The target is a MobA-like NTP transferase domain-containing protein from Actinomycetes.

Target sequence: MITGLVLAAGNSVRFGGGLAKQLLPYGGRTLLEASLTVALSAGFDELIVTIRPELAERVDLGGAKAVPTMGTGCGSSVSAGVSAVSPRSDGIVLLLGDQPGVGLEAIHAVRSTGAPGAVCRYDDGLGHPFWFGRPLFGGLRALHGDKAVWKLLHSGPFTEVPVAGPVPIDVDTPADYERLLRVR

Starting antibody Fv, numbered sequentially along each chain: VH: DVQLVESGGGLVQPGGSRKLSCAASGFTFSDYDMHWVRQAPEMGLEWVAYINDDGDDTYYGDTVKGRFTISRDNPKNTLFLQMTSLRSEDTAMYYCARDTPDEEVLVYIMAYWGQGTSVTVSS VL: NIMLTQSPSSLAVSAGERVTMSCKSTQSLAFPRQGGNLLAWYQQKPGQSPKLLIYWGSKRASGVPDRFTGSGSGTDFTLTINSVQPEDLAVYYCHQFLVNYTFGGGTKLEIK

Predicted structure:
């Protein structure tokens, strides 16, 4: 049993405009819905989205389970999400709710390694999705703070998996969003 | 009765500094995000800065980034704009505006504005 | 930055006439699937601060008369005043609130 976990509990209610980041228009949908598209198609046995409760009511999660979170960092969102994972899950594929360019090939590559953990190696750096096998769930539950996932990644038994192309754009600033719209 | 009253404008020399204030009343100030918007004489509107309700997120327009600082004192119901390194092109009427939610469509929009305070940057 | 271009820059009409003015955006302001747009219209009468008329593309703000109508979608937007009144003498600004808040250059409406 394989779980998809999408992080969409970012701090900003507004992203330099009148909308929360998750609601930004992209490709005829919201940024979050566009980022969920690949996860909904990936054949996960369970799909979880960490998201603020008020935003969960305003987007089509396509059947993904909302886990309400108000955490101030990536580690807190991951910890909340992992705590909601089925006890039968053999591993987690971790994705971002602001990264619509992630492809199915990247998801397949990280979940197929046989390694306890994996990260995608794109042409220009490391990026999502990440793979965490069940032995790593305890460490994920204990995470707090913004850089905790990357810290765990660099200190743990992680395999780099080659994926063609650049790291997909994730939206952290208004400039990132404008850049994302231009390449689409 | 939402009221926003700006003050602290006036004449200032180029390179100088000035701090504007916006006094809020008629609503719970600490529940709302706030903006500064300016209008040069005979010109259109230019957004200057944004601050969220508790003051930990701020955004600035490109023309003022690095020179202006938005802040708030929630116990005193007051919004501030600290301006430094002032230039002649900063000459404008400065308005504060309340960012107002519409929960039906889940957007925020500047629905309430003050009357403005004038800043003139001249030798 | 998203640029907004308003046209015409000014116009003059008689009271009772129908007025339209245009706002064009360099990027789509459409909110997906729900028909809304991240565009607003403001009215600024001489010597006054701006007043919100329309937001979400076509939604009237509280207290705004029915003669004001916002329409269009995506990149092309129109403000219509169906029967202009003398008190409508103002500059009208479009405003995008999708990202980095920008305003159009304004359309000045005069009453003959």
């Amino acid at each position: 049993m394989i779980t998809g976990l999408v992080l969409a509990a970012g701090n900003s209610v507004r992203f330099g405009g009148g909308l929360a980041k998750q609601l930004l228009p992209y490709g005829g949908r919201t940024l979050l819905e566009a980022s969920l598209t690949v996860a909904l198609s990936a054949g996960f046995d369970e799909l979880i989205v960490t998201i603020r409760p008020e935003l969960a009511e305003r987007v089509d999660l396509g059947g993904a389970k909302a886990v309400p979170t108000m955490g101030t960092g990536c580690g807190s969102s991951v910890s909340a999400g992992v705590s909601a994972v089925s006890p039968r899950s053999d591993g987690i594929v971790l994705l971002l709710g602001d990264q619509p360019g992630v492809g199915l090939e990247a998801i397949h590559a990280v979940r197929s390694t046989g390694a306890p953990g994996a990260v995608c190696r794109y042409d220009d750096g490391l990026g999502h999705p990440f793979w965490f096998g069940r032995p790593l769930f305890g460490g994920l539950r204990a995470l707090h703070g913004d850089k905790a996932v990357w810290k765990l990644l660099h200190s743990g038994p992680f395999t780099e998996v080659p994926v063609a192309g650049p790291v997909p754009i994730d939206v952290d600033t208004p400039a990132d969003y404008e850049r994302l719209l231009r390449v689409r | 009765d939402v009221q926003l009253v700006e003050s602290g404008g006036g004449l200032v020399q180029p390179g100088g500094s000035r701090k504007l204030s916006c006094a809020a009343s008629g609503f719970t100030f600490s529940d709302y995000d706030m903006h500064w918007v300016r209008q040069a004489p005979e010109m259109g509107l230019e957004w200057v800065a944004y601050i969220n309700d508790d003051g930990d997120d701020t955004y600035y327009g490109d023309t003022v980034k690095g020179r202006f600082t938005i802040s708030r004192d929630n116990p005193k119901n007051t919004l501030f704009l600290q301006m430094t390194s002032l230039r002649s092109e900063d000459t404008a009427m400065y308005y504060c505006a309340r960012d107002t939610p519409d929960e039906e469509v889940l957007v925020y929009i500047m629905a309430y504005w003050g009357q403005g305070t004038s800043v003139t940057v001249s030798s | 930055n998203i640029m907004l271009t308003q046209s015409p820059s000014s116009l003059a009409v008689s009271a009772g006439e129908r007025v339209t003015m245009s706002c064009k955006s360099t990027q789509s302001l459409a909110f997906p699937r729900q028909g809304g747009n991240l565009l607003a219209w403001y009215q600024q009468k001489p010597g006054q601060s701006p007043k919100l008329l329309i937001y979400w593309g076509s939604k009237r703000a509280s207290g705004v008369p029915d003669r004001f109508t916002g329409s269009g979608s995506g990149t092309d937007f129109t403000l219509t005043i169906n029967s202009v009144q003398p008190e409508d003498l103002a500059v009208y600004y479009c405003h995008q609130f999708l990202v980095n808040y920008t305003f159009g250059g304004g359309t000045k409406l005069e009453i003959k």

All structures here, and all verdicts on whether a mutation helps or harms binding, are computed rather than measured.

## Light-chain N100T

Changing N to T at light-chain position 100, in CDR-L3, is predicted to strengthen binding. Like N100, T100 forms a backbone-to-backbone hydrogen bond with target G16, but it also packs against target P174. Threonine's methyl group suits a nonpolar proline ring, which may explain the gain. This mutant becomes the working design.

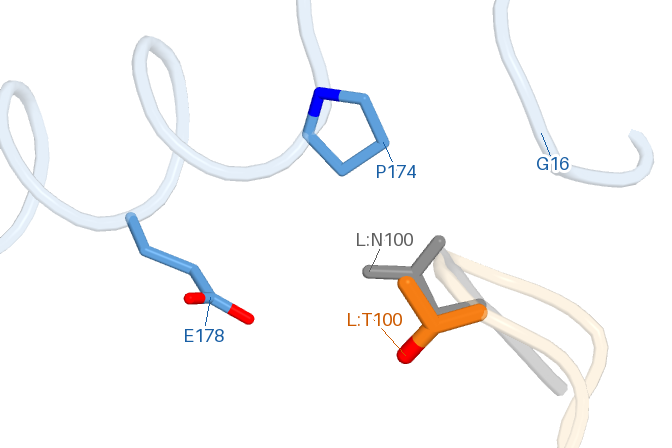
Light-chain N100T near target G16, P174 and E178, with the old side chain gray, the new one orange and target residues blue. Each close-up shows one of several predicted models, with close polar atoms joined by dashes; the description keeps to bonds found in a majority of the models.

## Heavy-chain D99E

A mutation from D to E at heavy-chain position 99, in CDR-H3, is predicted to weaken binding greatly. D99 forms a salt bridge with target R14, whereas the mutant cannot be placed reliably on the target. Glutamate keeps the charge but is one carbon longer, so the bridge probably depends on precise reach. D99 stays.

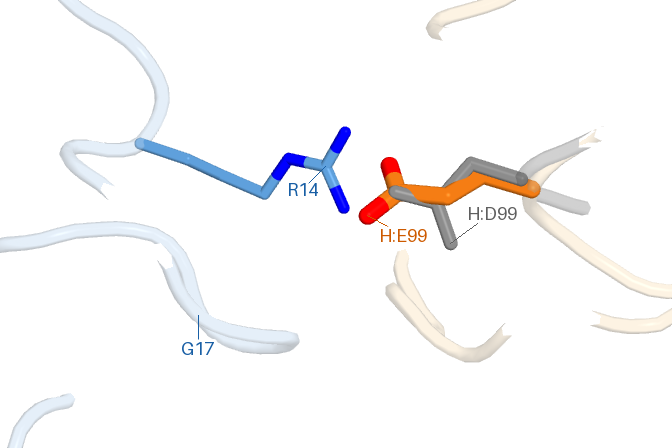
Heavy-chain D99E laid onto the working design's pose, with target R14 and G17.

## Light-chain F97H

Predicted binding falls sharply with F to H at light-chain position 97, in CDR-L3. F97 rests against target G18 and hydrogen-bonds to it, backbone to backbone. With histidine, no convincing complex emerges. Glycine leaves its backbone exposed for close packing, and a smaller, more polar ring may cover it poorly. The mutation is discarded.

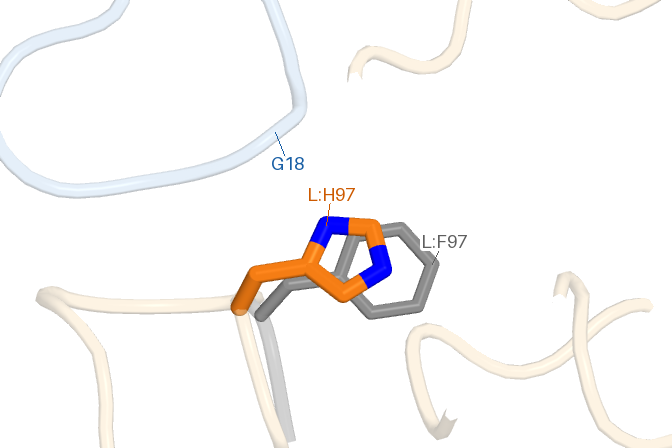
Light-chain F97H beside target G18.

## Heavy-chain V105G

Mutating V to G at heavy-chain position 105, in CDR-H3, is predicted to weaken binding. V105 only grazes target R58, and G105 makes no lasting contact. The larger changes lie elsewhere: heavy-chain L106 loses its packing on target E54 and L55, and light-chain F31 leaves target T30. A new backbone hydrogen bond from light-chain N1 to target E178 does not compensate. Glycine may loosen the loop that positions L106, and V105 is retained.

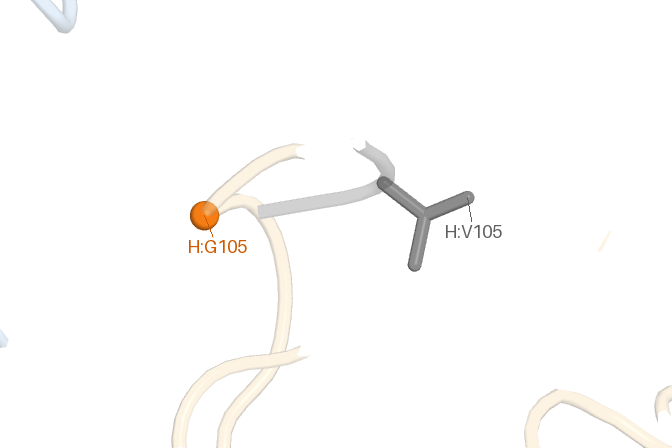
Heavy-chain V105G, with the old binder laid onto the new pose and no target residue near enough to draw.

## Light-chain P32A

With P to A at light-chain position 32, in CDR-L1, binding is predicted to be much weaker. P32 nestles against a target loop at P25, G28, R29 and T30, while the mutant has no dependable binding pose. Alanine offers less surface and lacks the ring that restrains the backbone, and either loss could matter. The working design is unchanged.

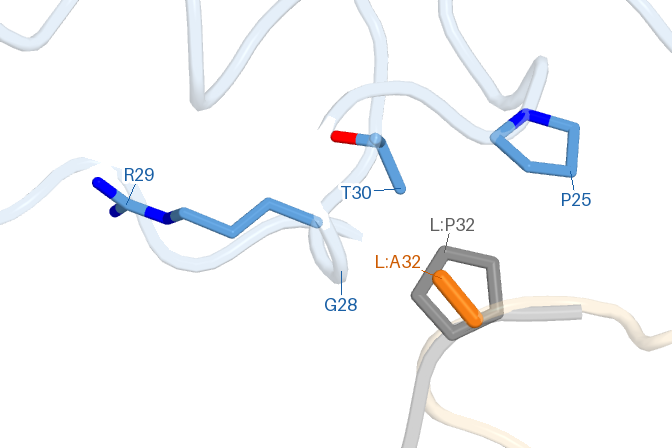
Light-chain P32A with target P25, G28, R29 and T30.

## Light-chain F97I

Substituting F to I at light-chain position 97 is expected to weaken binding. I97 preserves both the packing and the backbone hydrogen bond with target G18, but the contacts around target R14 rearrange. Heavy-chain D33 and D99 lose their salt bridges to it, and D33 also loses its packing. Instead, heavy-chain D57 packs on R14, while heavy-chain Y50 and Y59 hydrogen-bond to the backbones of target V13 and R14, respectively.

A branched side chain may seat this target loop differently from a flat ring, trading the salt bridges for less useful contacts. F97 remains.

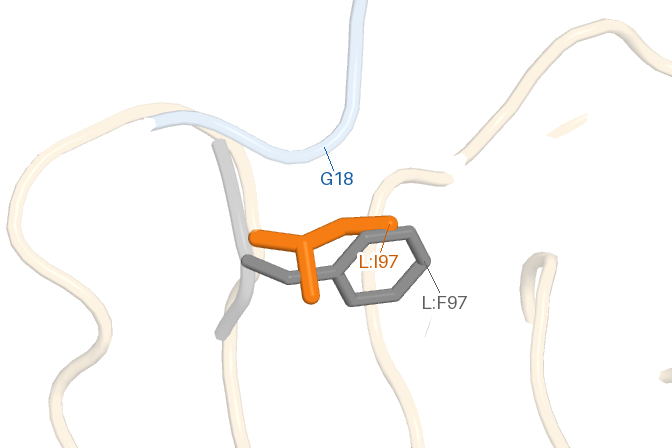
Light-chain F97I against target G18.

## Light-chain F97S

The mutation F to S at light-chain position 97 is predicted to weaken binding severely. Small, polar serine can replace little of the ring's packing on target G18, and the mutant finds no credible pose. Together with histidine and isoleucine, this suggests that the position needs nonpolar bulk, preferably in phenylalanine's shape. Serine is not adopted.

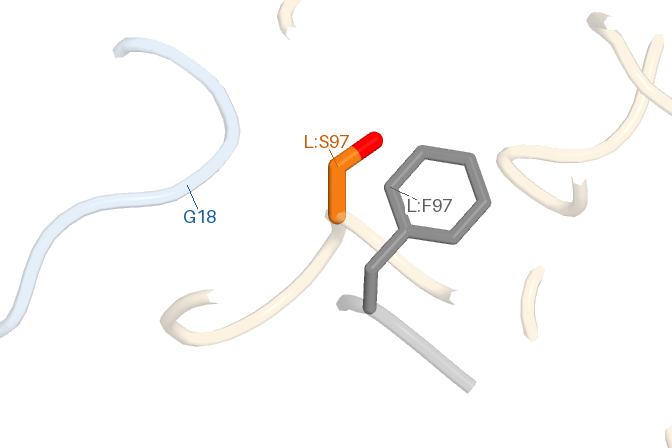
Light-chain F97S next to target G18.

## Heavy-chain L106N

Weaker binding is predicted for L to N at heavy-chain position 106, in CDR-H3. L106 packs against the target's helical residues L23, E54, L55 and R58. N106 merely brushes these, along with target G18 and L19. Although similar in size, a polar amide is probably a poor partner for leucines and the carbon stems of charged side chains. The working design keeps L106.

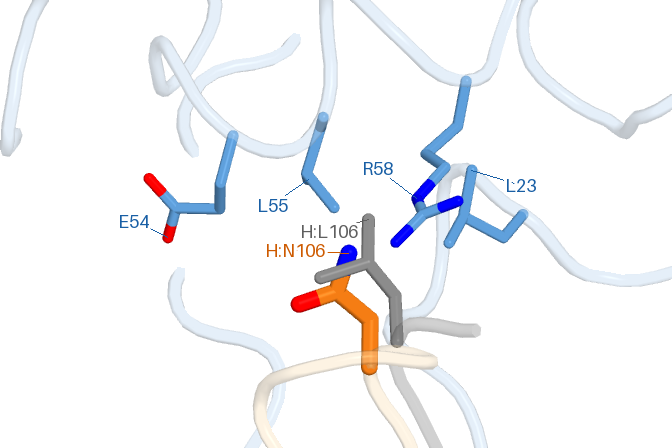
Heavy-chain L106N among target L23, E54, L55 and R58.

## Heavy-chain V105I

Changing V to I at heavy-chain position 105 leaves predicted binding about the same. Like valine, isoleucine has only a glancing contact with target R58. Both branch next to the backbone and may support the loop in a way glycine cannot, while the extra carbon appears to add nothing. The mutation is not carried forward.

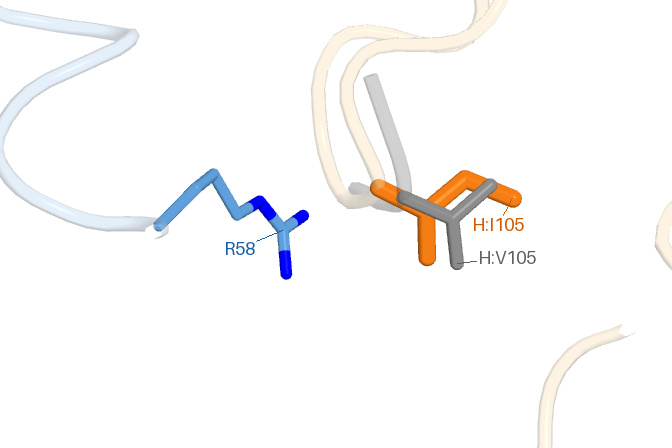
Heavy-chain V105I near target R58.

## Heavy-chain L106W

A mutation from L to W at heavy-chain position 106 is predicted to weaken binding drastically. Leucine's fit against target L23, E54, L55 and R58 gives way to a complex that cannot be modelled with confidence. Tryptophan is hydrophobic but probably too bulky here. Taken with asparagine, it suggests that both size and nonpolar character matter, so L106 stays.

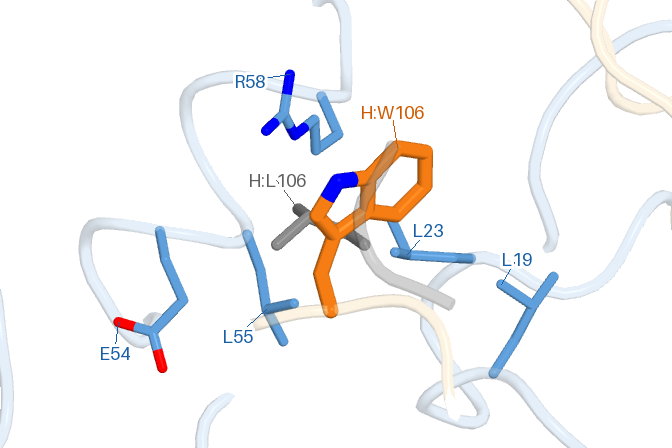
Heavy-chain L106W with target L19, L23, E54, L55 and R58.

## Light-chain R33L

Binding is predicted to drop steeply with R to L at light-chain position 33, in CDR-L1. R33 forms a salt bridge with E33 on a target helix. Leucine has no charge to offer that glutamate, which plausibly explains why the mutant has no reliable pose. It is set aside.

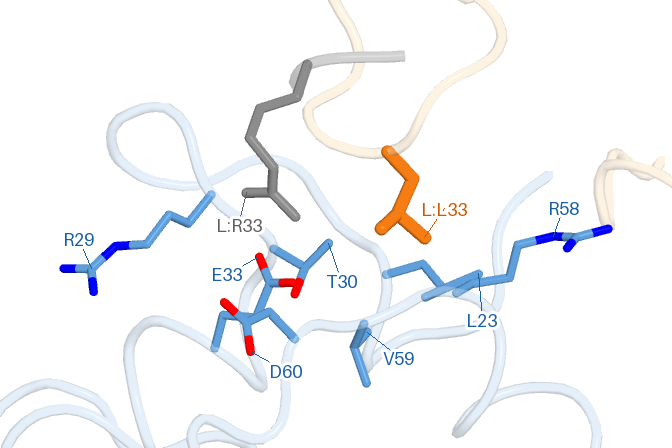
Light-chain R33L laid onto the working design's pose, with target L23, R29, T30, E33, R58, V59 and D60.

## Light-chain L38M

Mutating L to M at light-chain position 38, in CDR-L1, is predicted to weaken binding greatly. L38 packs against target L19, and with methionine no trustworthy arrangement is found. Leucine's compact branch may fit better than a flexible chain, but this contact hardly explains so large a loss from so mild a change. L38 is retained.

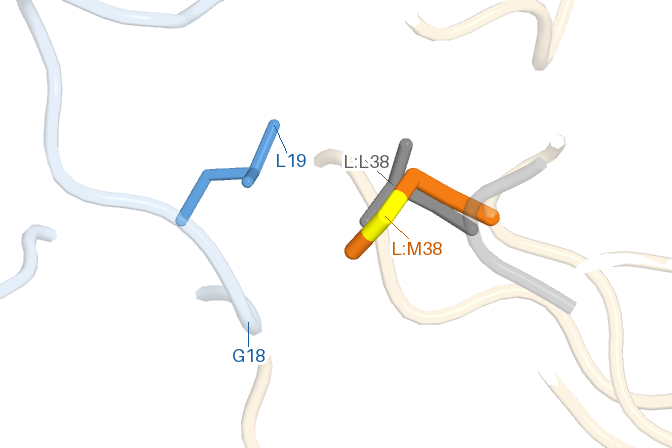
Light-chain L38M beside target G18 and L19.

## Light-chain R33P

For R to P at light-chain position 33, the prediction is much weaker binding. Proline cannot form the salt bridge with target E33, and the mutant's placement is uncertain. It may also distort CDR-L1, but leucine's similar result points to the lost charge as the shared cause. R33 remains.

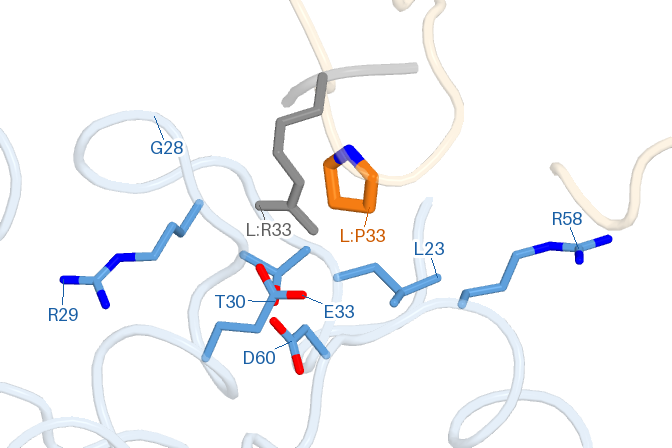
Light-chain R33P laid onto the working design's pose, with target L23, G28, R29, T30, E33, R58 and D60.

## Light-chain Y101R

Changing Y to R at light-chain position 101, in CDR-L3, is predicted to strengthen binding greatly. Y101 packs on target G16 and G17 and hydrogen-bonds to the G17 backbone. R101 still packs on G17 and now hydrogen-bonds to the backbones of both glycines. Arginine's several donor groups suit the exposed carbonyls of a glycine-rich loop, which may account for the gain.

The neighbors adjust as well. Heavy-chain Y50 gains packing on target G16, while light-chain T100 moves its backbone hydrogen bond from target G16 to F15 and leaves P174. Heavy-chain D33 stops packing on target R14.

R101 does sit near the like charge of target R14, but heavy-chain D33 and D99 keep their salt bridges to R14 and may soften the repulsion. This mutant becomes the working design.

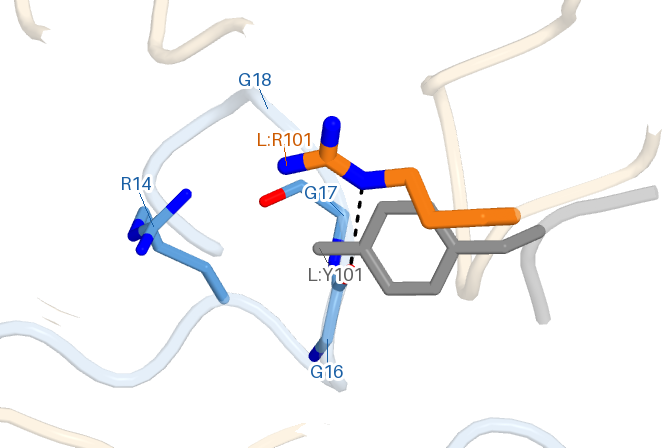
Light-chain Y101R with target R14, G16, G17 and G18.

## Light-chain P32A with R101 present

Made in the updated working design, P to A at light-chain position 32 is predicted to weaken binding. Where P32 packs on target P25, G28, R29 and T30, A32 reaches only R29. Light-chain F31 also loses target T30 and heavy-chain L106 loses target L55, although light-chain T100 regains target P174.

The loss is milder than before, perhaps because R101 helps hold the complex together. Both backgrounds suggest that proline provides packing and loop shape that alanine cannot, and P32 is kept.

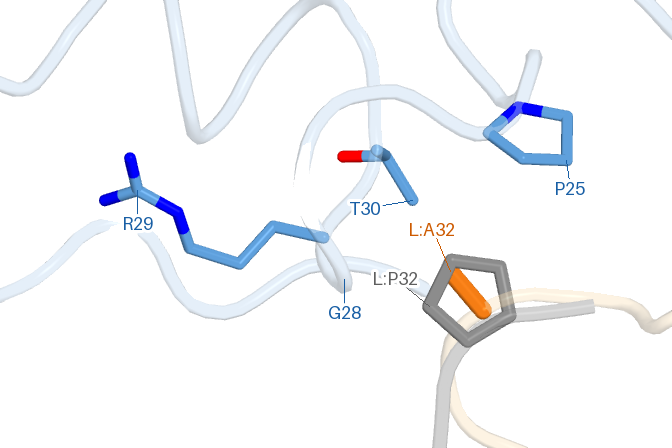
Light-chain P32A in the R101 background, with target P25, G28, R29 and T30.

## What the predictions favor

The best design carries N to T at light-chain position 100 and Y to R at light-chain position 101. Its interface is modelled with confidence, and it is predicted to bind much more strongly than the starting antibody.

Its sequence: VH: DVQLVESGGGLVQPGGSRKLSCAASGFTFSDYDMHWVRQAPEMGLEWVAYINDDGDDTYYGDTVKGRFTISRDNPKNTLFLQMTSLRSEDTAMYYCARDTPDEEVLVYIMAYWGQGTSVTVSS VL: NIMLTQSPSSLAVSAGERVTMSCKSTQSLAFPRQGGNLLAWYQQKPGQSPKLLIYWGSKRASGVPDRFTGSGSGTDFTLTINSVQPEDLAVYYCHQFLVTRTFGGGTKLEIK

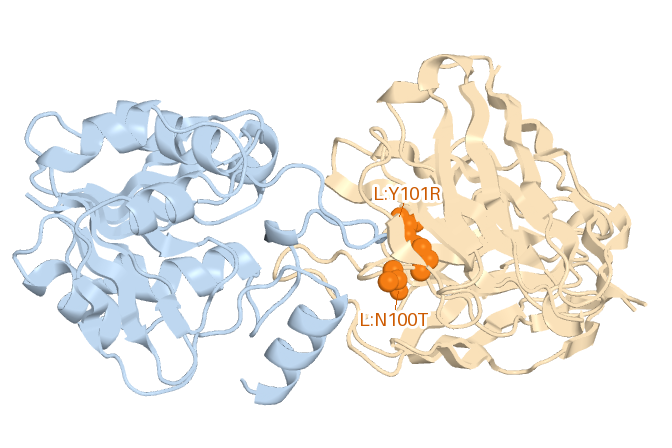
The whole final complex, with the target pale blue, the binder pale orange and the side chains that differ from the start as orange spheres.

The predictions favor a binder that grips the target loop from R14 to L19. Heavy-chain D33 and D99 pair with target R14, with the shorter aspartate preferred at 99. The loop's glycines suit backbone hydrogen bonds and close packing, supplied by light-chain R101 and F97 and heavy-chain Y108, with heavy-chain Y50 and Y59 packing alongside. Threonine is favored over asparagine at light-chain position 100, though that comparison predates R101.

Around this loop, the target favors well-fitted nonpolar side chains: heavy-chain L106 against target L23, E54, L55 and R58, light-chain F31 and L38 against target L19, and light-chain P32 against target P25 and G28 to T30. Target E33 calls for a positive partner, provided by light-chain R33. Heavy-chain position 105 accepts either valine or isoleucine.

The changes to avoid are polar or oversized residues at heavy-chain 106, glycine at heavy-chain 105, alanine at light-chain 32, uncharged residues at light-chain 33 and loss of the phenyl ring at light-chain 97. Even conservative swaps, such as glutamate at heavy-chain 99 or methionine at light-chain 38, are predicted to weaken binding greatly.